The target is an AbrB family transcriptional regulator: MKPAGIVRKVDQLGRIVLPKSLRNRFRMNEGDPVEILVQGDHIILERYRPRCVFCSTLDGVFEFKEKHICQECLQQVTGKE

The starting antibody Fv, numbered sequentially along each chain, is: VH: EVQLQQSGAELVKPGASVKLSCTASGFVYTDPDIHWVKQRPEKGLEWIGRIILENGNTKYDPKFQDKATITADTSSNTAYLQLSSLTSEDTAVYYCAGQHNSSLYYWGQGTTLTVSS VL: DIQMTQSPASLSASVGETVTITCRASGNIYGFLAWYQQKQGKSPQLLVYNENILADGVPSRFSGSGSGTQYSLKINSLQPEDFGSYYCQHNYIAPYTFGGGTKLEIK

Computed backbone of the complex, before any changes:
């Protein structure tokens, strides 16, 4: 990873502002879920892509009441094949 | 850097079976879901199926459900594609592709399978 | 199963031209669509996902659009490196089928 030319201070609540250009590039906008990971001496931020709560697929996943379901599982629950 | 390394080219006779492999390395956080894709020159890309390495869950295109079996060894981050009862229609390049988010971002180099009598 | 009909099957164009490739799904895929580029002898590479989001490193002359059953990939101001084959793929409901492909050749 290239050193970032952008410096941000952590505030008294542990918050840090993501640069707007990075938020736009990685689609980390207001309300978007972000996952925070540690690898070695680095903190890694990734856009969190929820899996279907039933079958864990990443494909065709919709959000309903803050839960995630794929179309195939939705069809099975509703009895539509 | 993330890499998908596929096994080498195969030349096999009709009626045999073959097992192709795809080893994932360089993933920072989680192993990708592995998809298998067939390419014959006249047919373009055909989705065969995929396996979710975390739980072994598989999906197949019905056209391949009796032809292909996808398995994985999570200890080695390796997915396998087994093709049975080979015919000349199975001659193709087979790709593995890694799904980390909503897309097939990582692709292996392809394995050429030739089925010839 | 949802089938993807991609058109045209082949296309000749000159450097500097703008081209559009289309995919039609046999049913609504709600924007769960990706575009891939494959150069001769190479593996496919992701260009666009979720209908209109460019993958990292893809030049802004590429753009995706569409909704429902109709989707397009537009390439503005063609460059020599853009010639090759293009495929759409949906990932709405399995099987996650590809379009038949479009071969883009230099005129």
């Amino acid at each position: 990873m290239k050193p970032a030319g952008i410096v941000r201070k952590v505030d008294q609540l542990g918050r840090i502002v993501l640069p707007k250009s990075l938020r736009n590039r990685f689609r980390m906008n207001e309300g978007d879920p972000v996952e925070i990971l540690v690898q070695g001496d680095h903190i890694i931020l990734e856009r969190y892509r929820p899996r279907c709560v039933f079958c864990s697929t990443l494909d065709g996943v919709f959000e309903f009441k803050e839960k995630h379901i794929c179309q195939e599982c939705l069809q099975q629950v509703t009895g539509k094949e | 850097e993330v890499q998908l390394q596929q096994s080498g080219a195969e030349l096999v006779k009709p009626g045999a079976s073959v097992k192709l492999s795809c080893t994932a390395s360089g993933f920072v956080y989680t192993d990708p879901d592995i998809h298998w894709v067939k390419q014959r020159p006249e047919k373009g890309l055909e989705w065969i199926g995929r396996i979710i390495l975390e739980n072994g869950n598989t999906k197949y295109d019905p056209k391949f459900q009796d032809k292909a079996t996808i398995t994985a060894d999570t200890s080695s981050n390796t997915a396998y594609l087994q093709l049975s009862s080979l015919t000349s229609e199975d001659t193709a390049v087979y790709y593995c592709a890694g799904q980390h988010n909503s897309s097939l971002y990582y692709w292996g180099q392809g394995t050429t399978l030739t089925v010839s009598s | 199963d949802i089938q993807m009909t991609q058109s045209p099957a082949s296309l000749s164009a000159s450097v500097g031209e703008t081209v559009t490739i289309t995919c039609r799904a046999s049913g609504n895929i709600y924007g769960f669509l990706a575009w891939y580029q494959q150069k001769q002898g190479k593996s496919p590479q992701l260009l666009v996902y979720n209908e209109n989001i460019l993958a990292d490193g893809v030049p802004s002359r590429f753009s995706g659009s569409g909704s429902g059953t109709q989707y397009s990939l537009k390439i503005n101001s063609l460059q020599p490196e853009d010639f090759g084959s293009y495929y759409c793929q949906h990932n709405y409901i399995a099987p996650y089928t590809f379009g038949g492909g479009t071969k883009l050749e230099i005129k």

All structures and binding changes here are a computer model's predictions, not observations.

Q: Heavy-chain Asp33 (CDR-H1) and light-chain Asn50 (CDR-L2) have no known partners, since the starting design has no reliable pose. Is binding predicted to be better with heavy-chain D33L and light-chain N50L?

A: No, worse. Leucine displaces polar groups at both sites, but the pose stays uncertain and contacts cannot explain the decline. The starting design remains the template, the best design so far.

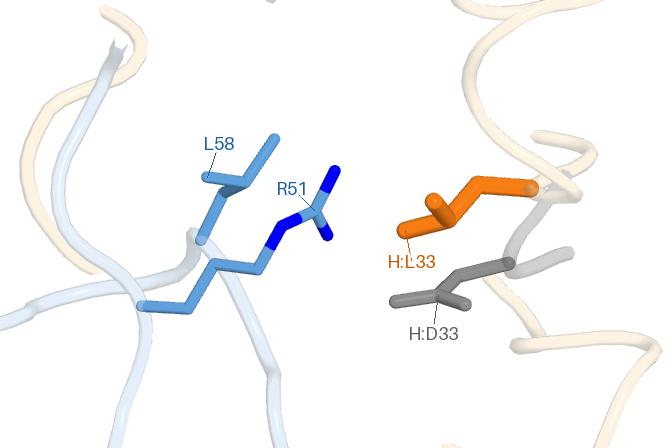
Heavy-chain D33L near target Arg51 and Leu58, with the old side chain gray, the new one orange and target residues blue. Only one of the repeated predictions is pictured each time, with dashes for its possible hydrogen bonds; the discussion ignores those that don't recur across predictions.

Q: Heavy-chain Gln99, in CDR-H3, likewise has no defined contacts. Would Q99E be worth keeping for predicted binding?

A: No, predicted binding declines. The replacement adds a negative charge with little change in shape, but no trustworthy pose shows what that charge meets.

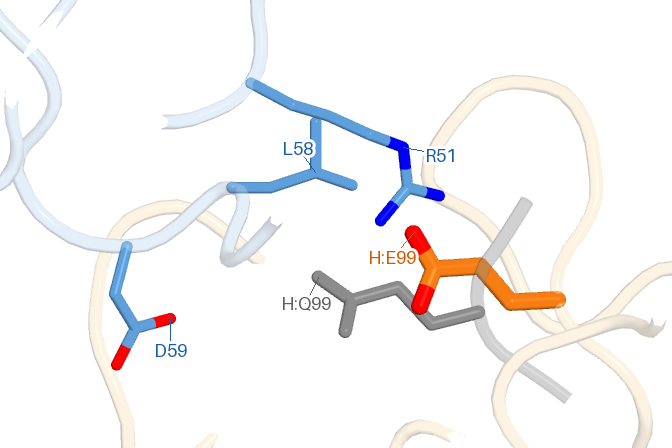
Heavy-chain Q99E with target Arg51, Leu58 and Asp59.

Q: The partners of heavy-chain Arg50 (CDR-H2) and light-chain Phe32 (CDR-L1) are also unknown. Are heavy-chain R50N and light-chain F32S predicted to raise affinity?

A: No, they reduce predicted affinity. A positive charge and an aromatic ring give way to smaller polar groups. The pose is still unresolved, so the cause is unclear and the template stands.

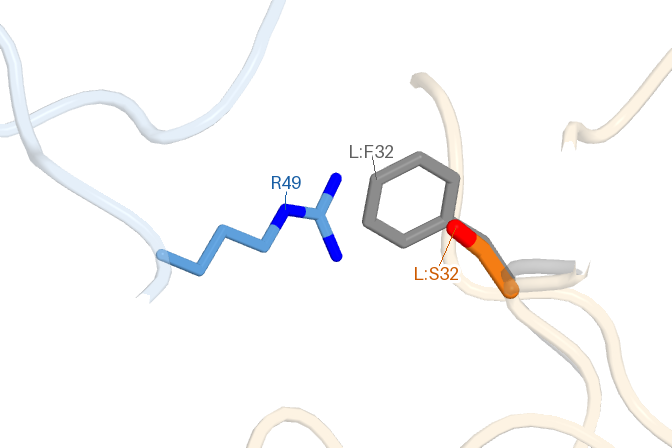
Light-chain F32S and target Arg49, with the old binder laid onto the new pose.

Q: Heavy-chain Ser103 (CDR-H3) and light-chain Asn91 (CDR-L3) have no assignable contacts either. Would heavy-chain S103P with light-chain N91R be a step backward in the model?

A: No, a predicted step forward, and a credible pose appears. Light-chain Arg91 lies against target Asp59, forms a salt bridge with it, and hydrogen-bonds backbone to backbone with target Gly60. Heavy-chain Pro103 only grazes target Arg49. The charge pair may anchor the complex while proline stiffens CDR-H3, though their effects cannot be separated. This variant becomes the template.

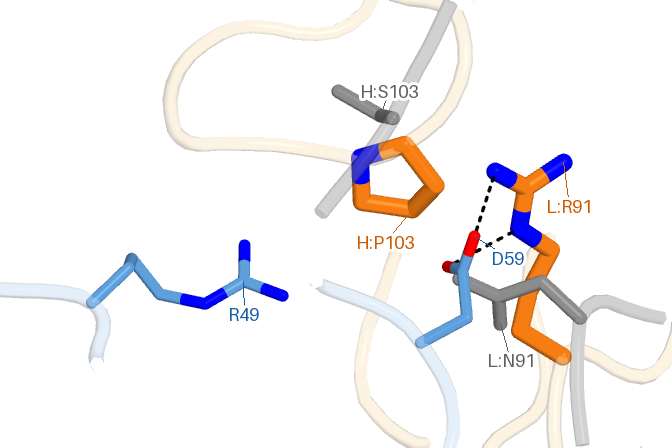
Light-chain N91R and heavy-chain S103P with target Arg49 and Asp59.

Q: Heavy-chain Val28 (CDR-H1) rests on target Gln39, and heavy-chain Lys59 (CDR-H2) forms a salt bridge with target Glu72. Is predicted binding gained or reduced with V28L and K59E?

A: Neither; it is about unchanged. Heavy-chain Glu59 puts like charges together at target Glu72. Meanwhile heavy-chain Leu28 meets target Ile44, and heavy-chain Tyr29 gains a hydrogen bond to target Glu46. These contacts may offset the lost bridge, or the bridge may matter little. Neither replacement is kept.

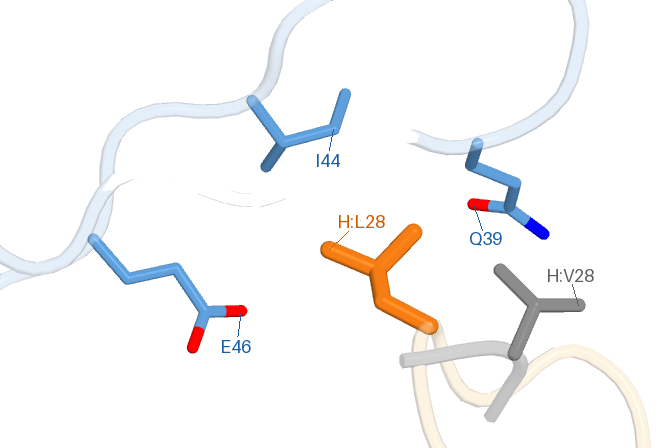
Heavy-chain V28L with target Gln39, Ile44 and Glu46.

Q: Heavy-chain His35, in CDR-H1, brushes target Asp59. Does the model have the antibody binding better with H35K?

A: No, predicted binding is worse. Despite its opposite charge, the lysine also only brushes the aspartate. Heavy-chain Gln99 loses its hydrogen bond to target Asp59, and heavy-chain Lys59 its bridge to target Glu72. New contacts with target Cys55, Thr57 and Gln75 apparently do not compensate. An unpaired charge may be costly here, and His35 stays.

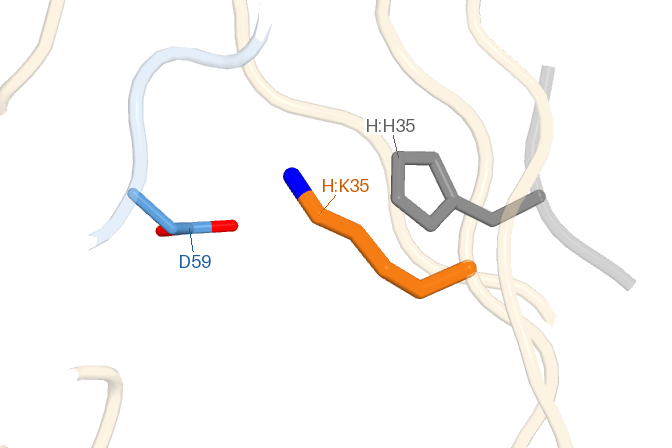
Heavy-chain H35K beside target Asp59.

Q: Heavy-chain Ile52 (CDR-H2) sits against target Ser56, and heavy-chain Pro103 lightly touches target Arg49. Would I52R and P103H be worth adopting?

A: No, predicted binding declines steeply, and the pose becomes unreliable. A long, charged arginine may fit poorly where isoleucine sat, or losing proline may loosen CDR-H3. The pair does not reveal which.

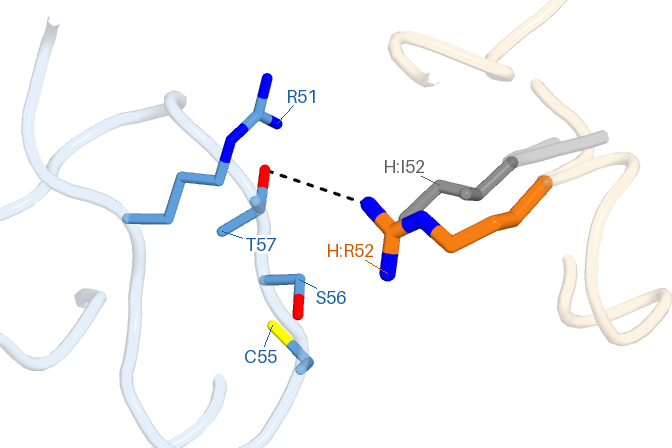
Heavy-chain I52R with target Arg51, Cys55, Ser56 and Thr57.

Q: Light-chain Tyr30, in CDR-L1, makes no lasting contact with the target. Is Y30W a gain-of-affinity replacement in the model?

A: No, predicted affinity is about the same. The larger ring just reaches target Phe62, probably burying too little surface to matter. The template keeps its tyrosine.

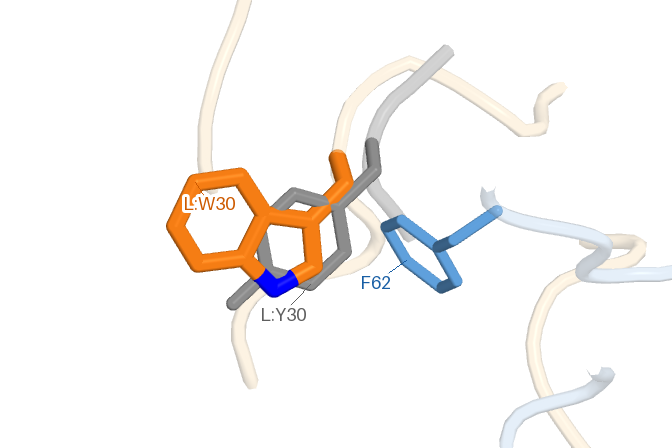
Light-chain Y30W near target Phe62.

Q: Heavy-chain Asp31, in CDR-H1, makes glancing contact with target Arg51. Would D31W set predicted binding back?

A: No, it is a predicted step forward, although the tryptophan has no persistent target contact. Light-chain Ile93 now packs against target Gln75 and light-chain Tyr96 hydrogen-bonds to target Glu72, while heavy-chain Lys59 loses its bridge to that glutamate. The benefit seems indirect, perhaps a change in how the antibody sits. D31W joins the template.

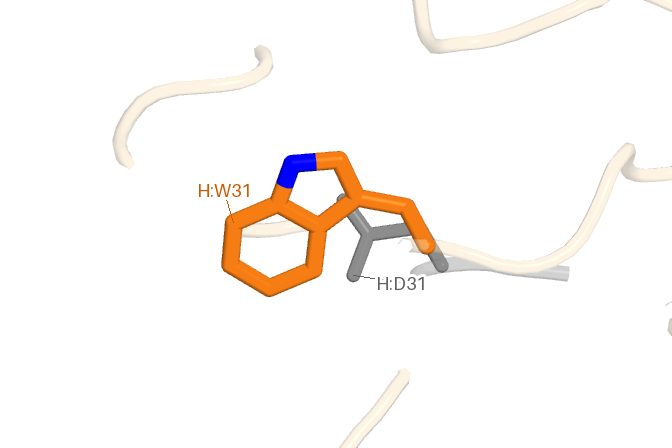
Close-up of heavy-chain D31W, with no target residue near enough to draw.

Q: In this template, heavy-chain Gln99 lies against target Leu58 and hydrogen-bonds to target Asp59. Is predicted binding gained or reduced with Q99E now?

A: Gained, in the model. The glutamate keeps the Leu58 contact, and it packs and forms a salt bridge with target Arg49. Heavy-chain His100 and Ser102 gain backbone hydrogen bonds to Arg49 as heavy-chain Asn101 loses one. The bridge from heavy-chain Lys59 returns, while contacts with target Ser56 and Gln75 are lost.

The new charge pair seems to outweigh repulsion from nearby target Asp59. The same replacement lowered predicted binding in the starting design, so it probably pays only when the surrounding residues hold it facing Arg49. It is carried forward.

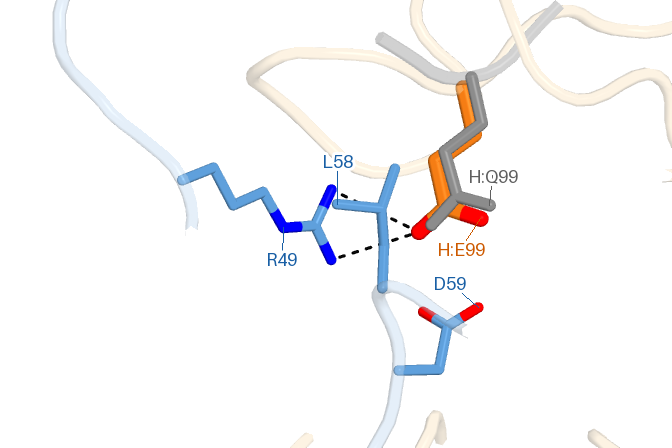
Heavy-chain Q99E with target Arg49, Leu58 and Asp59.

Q: In CDR-H3, heavy-chain His100 hydrogen-bonds to target Glu46 and, through its backbone, to target Arg49. Heavy-chain Asn101 skims target Glu46, Arg47 and Arg49. Is binding expected to be better with H100R and N101T?

A: Yes, it is predicted to be better. Heavy-chain Arg100 packs against target Glu46 and forms a salt bridge with it, keeping the backbone bond to Arg49. Heavy-chain Thr101 also settles against Glu46. A full positive charge and closer packing plausibly suit this acidic strand residue, though neither replacement can be credited alone. Both enter the template.

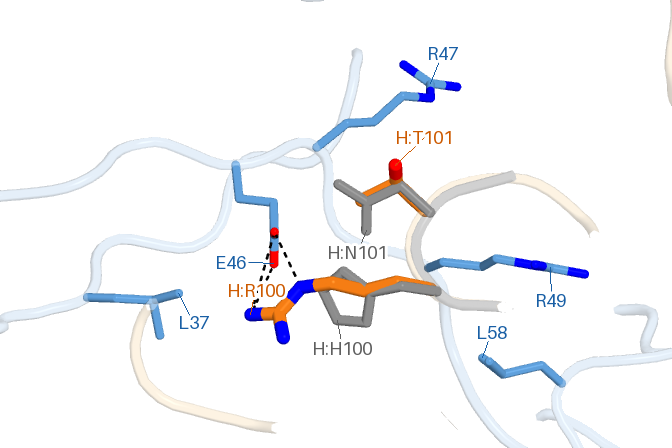
Heavy-chain H100R and N101T with target Leu37, Glu46, Arg47, Arg49 and Leu58.

Q: Heavy-chain Val28 now rests on target Ile44, and the backbone of heavy-chain Ser102 hydrogen-bonds to target Arg49. Would V28P and S102I be worth keeping?

A: No, predicted binding declines. Heavy-chain Pro28 retains the Ile44 contact, but heavy-chain Ile102 loses the hydrogen bond. Packing also goes between heavy-chain Glu99 and target Arg49, heavy-chain Thr101 and target Glu46, and light-chain Asp56 and target Arg25. Heavy-chain Thr101 instead bonds to the target Arg47 backbone, and heavy-chain Pro103 leans on Arg49. The branched isoleucine may be distorting CDR-H3.

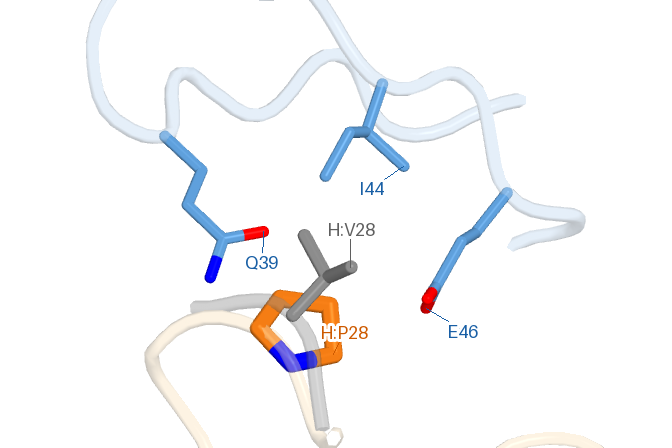
Heavy-chain V28P with target Gln39, Ile44 and Glu46.

Q: The template still has heavy-chain Val28 against target Ile44. Does V28P alone raise predicted affinity?

A: No, predicted affinity is essentially unchanged, and valine stays. Proline offers Ile44 a similar small nonpolar surface. This points to S102I, alone or in combination, as the source of the previous decline.

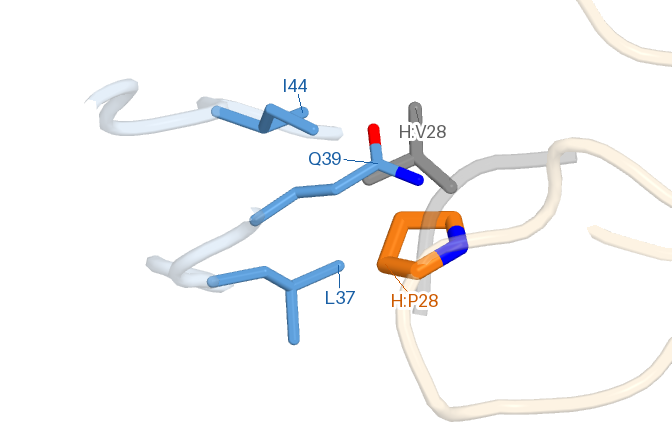
Heavy-chain V28P with target Leu37, Gln39 and Ile44.

Q: Neither heavy-chain Leu104 (CDR-H3) nor light-chain Glu51 (CDR-L2) consistently touches the target. Would heavy-chain L104K with light-chain E51A be a step backward?

A: Yes, predicted binding worsens greatly. The new residues make no steady contact either, yet heavy-chain Arg100 and Ser102 lose their backbone bonds to target Arg49, and light-chain Asp56 stops packing on target Arg25. Heavy-chain Tyr29 picks up target Val38. One or both original residues may support the loops. The pair also adds positive charge, which could disfavor an arginine-rich site. The template is unchanged.

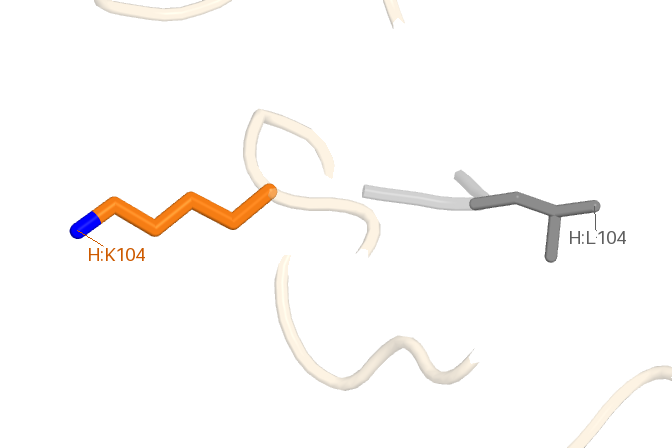
Heavy-chain L104K, with the old binder laid onto the new pose and no target residue near enough to draw.

Q: Heavy-chain Ile52 lies against target Ser56, and light-chain Arg91 holds target Asp59 and Gly60. Is predicted binding gained or reduced with heavy-chain I52K and light-chain R91H?

A: Sharply reduced, in the model. Neither new residue stays in contact, and the pose shifts. The salt bridges from heavy-chain Asp33 to target Arg51 and from heavy-chain Glu99 to target Arg49 break, although light-chain Phe32 reaches Arg49 and light-chain Tyr92 bonds to Gly60. Shorter, mostly neutral histidine probably cannot stand in for arginine, and a positive charge at heavy-chain position 52 again accompanies a large decline. Either could be responsible.

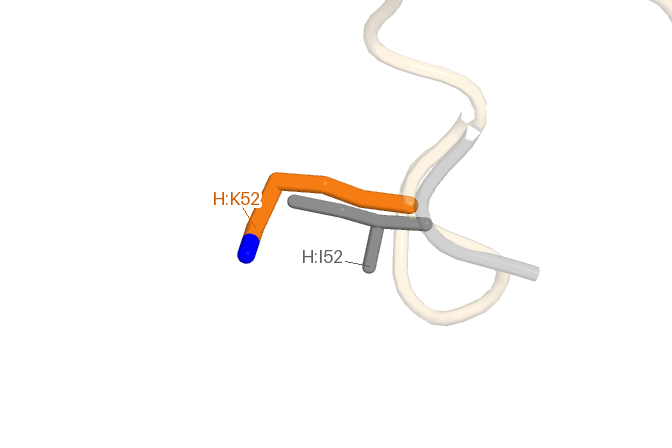
Heavy-chain I52K, with the old binder laid onto the new pose and no target residue near enough to draw.

The best design carries heavy-chain D31W, Q99E, H100R, N101T and S103P with light-chain N91R. It is predicted to bind far better than the start, with moderate confidence in the modelled interface.

Its sequence is: VH: EVQLQQSGAELVKPGASVKLSCTASGFVYTWPDIHWVKQRPEKGLEWIGRIILENGNTKYDPKFQDKATITADTSSNTAYLQLSSLTSEDTAVYYCAGERTSPLYYWGQGTTLTVSS VL: DIQMTQSPASLSASVGETVTITCRASGNIYGFLAWYQQKQGKSPQLLVYNENILADGVPSRFSGSGSGTQYSLKINSLQPEDFGSYYCQHRYIAPYTFGGGTKLEIK

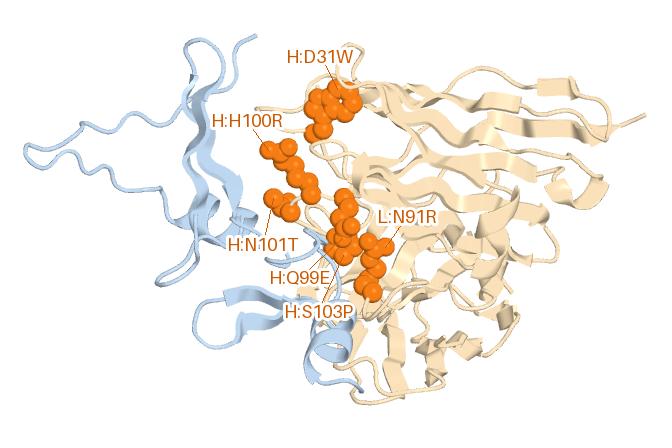
The whole final complex, with the target pale blue, the binder pale orange and side chains that differ from the start as orange spheres.

The predictions favor a binder that matches this target's mixed charges one by one. Arginines at light-chain 91 and heavy-chain 100 pair with target Asp59 and Glu46. Acidic residues at heavy-chain 99, heavy-chain 33 and light-chain 56 pair with target Arg49, Arg51 and Arg25, respectively. CDR-H3 also holds Arg49 through backbone hydrogen bonds, in a loop with small Thr101 and Ser102 followed by Pro103.

Around this core, the model favors a modest nonpolar residue at heavy-chain 28 against target Ile44, isoleucine at heavy-chain 52 against target Ser56, and tryptophan at heavy-chain 31, apparently acting indirectly. Light-chain Tyr92 and Ile93 cover target Gln71 and Glu72, while the bridge from heavy-chain Lys59 seems dispensable.

The predictions disfavor lysine at heavy-chain 35. On the evidence of paired replacements, they also discourage positive charge at heavy-chain 52, a bulky branched residue at heavy-chain 102, giving up light-chain Arg91, and changing heavy-chain Leu104 and light-chain Glu51 together, even though neither steadily touches the target.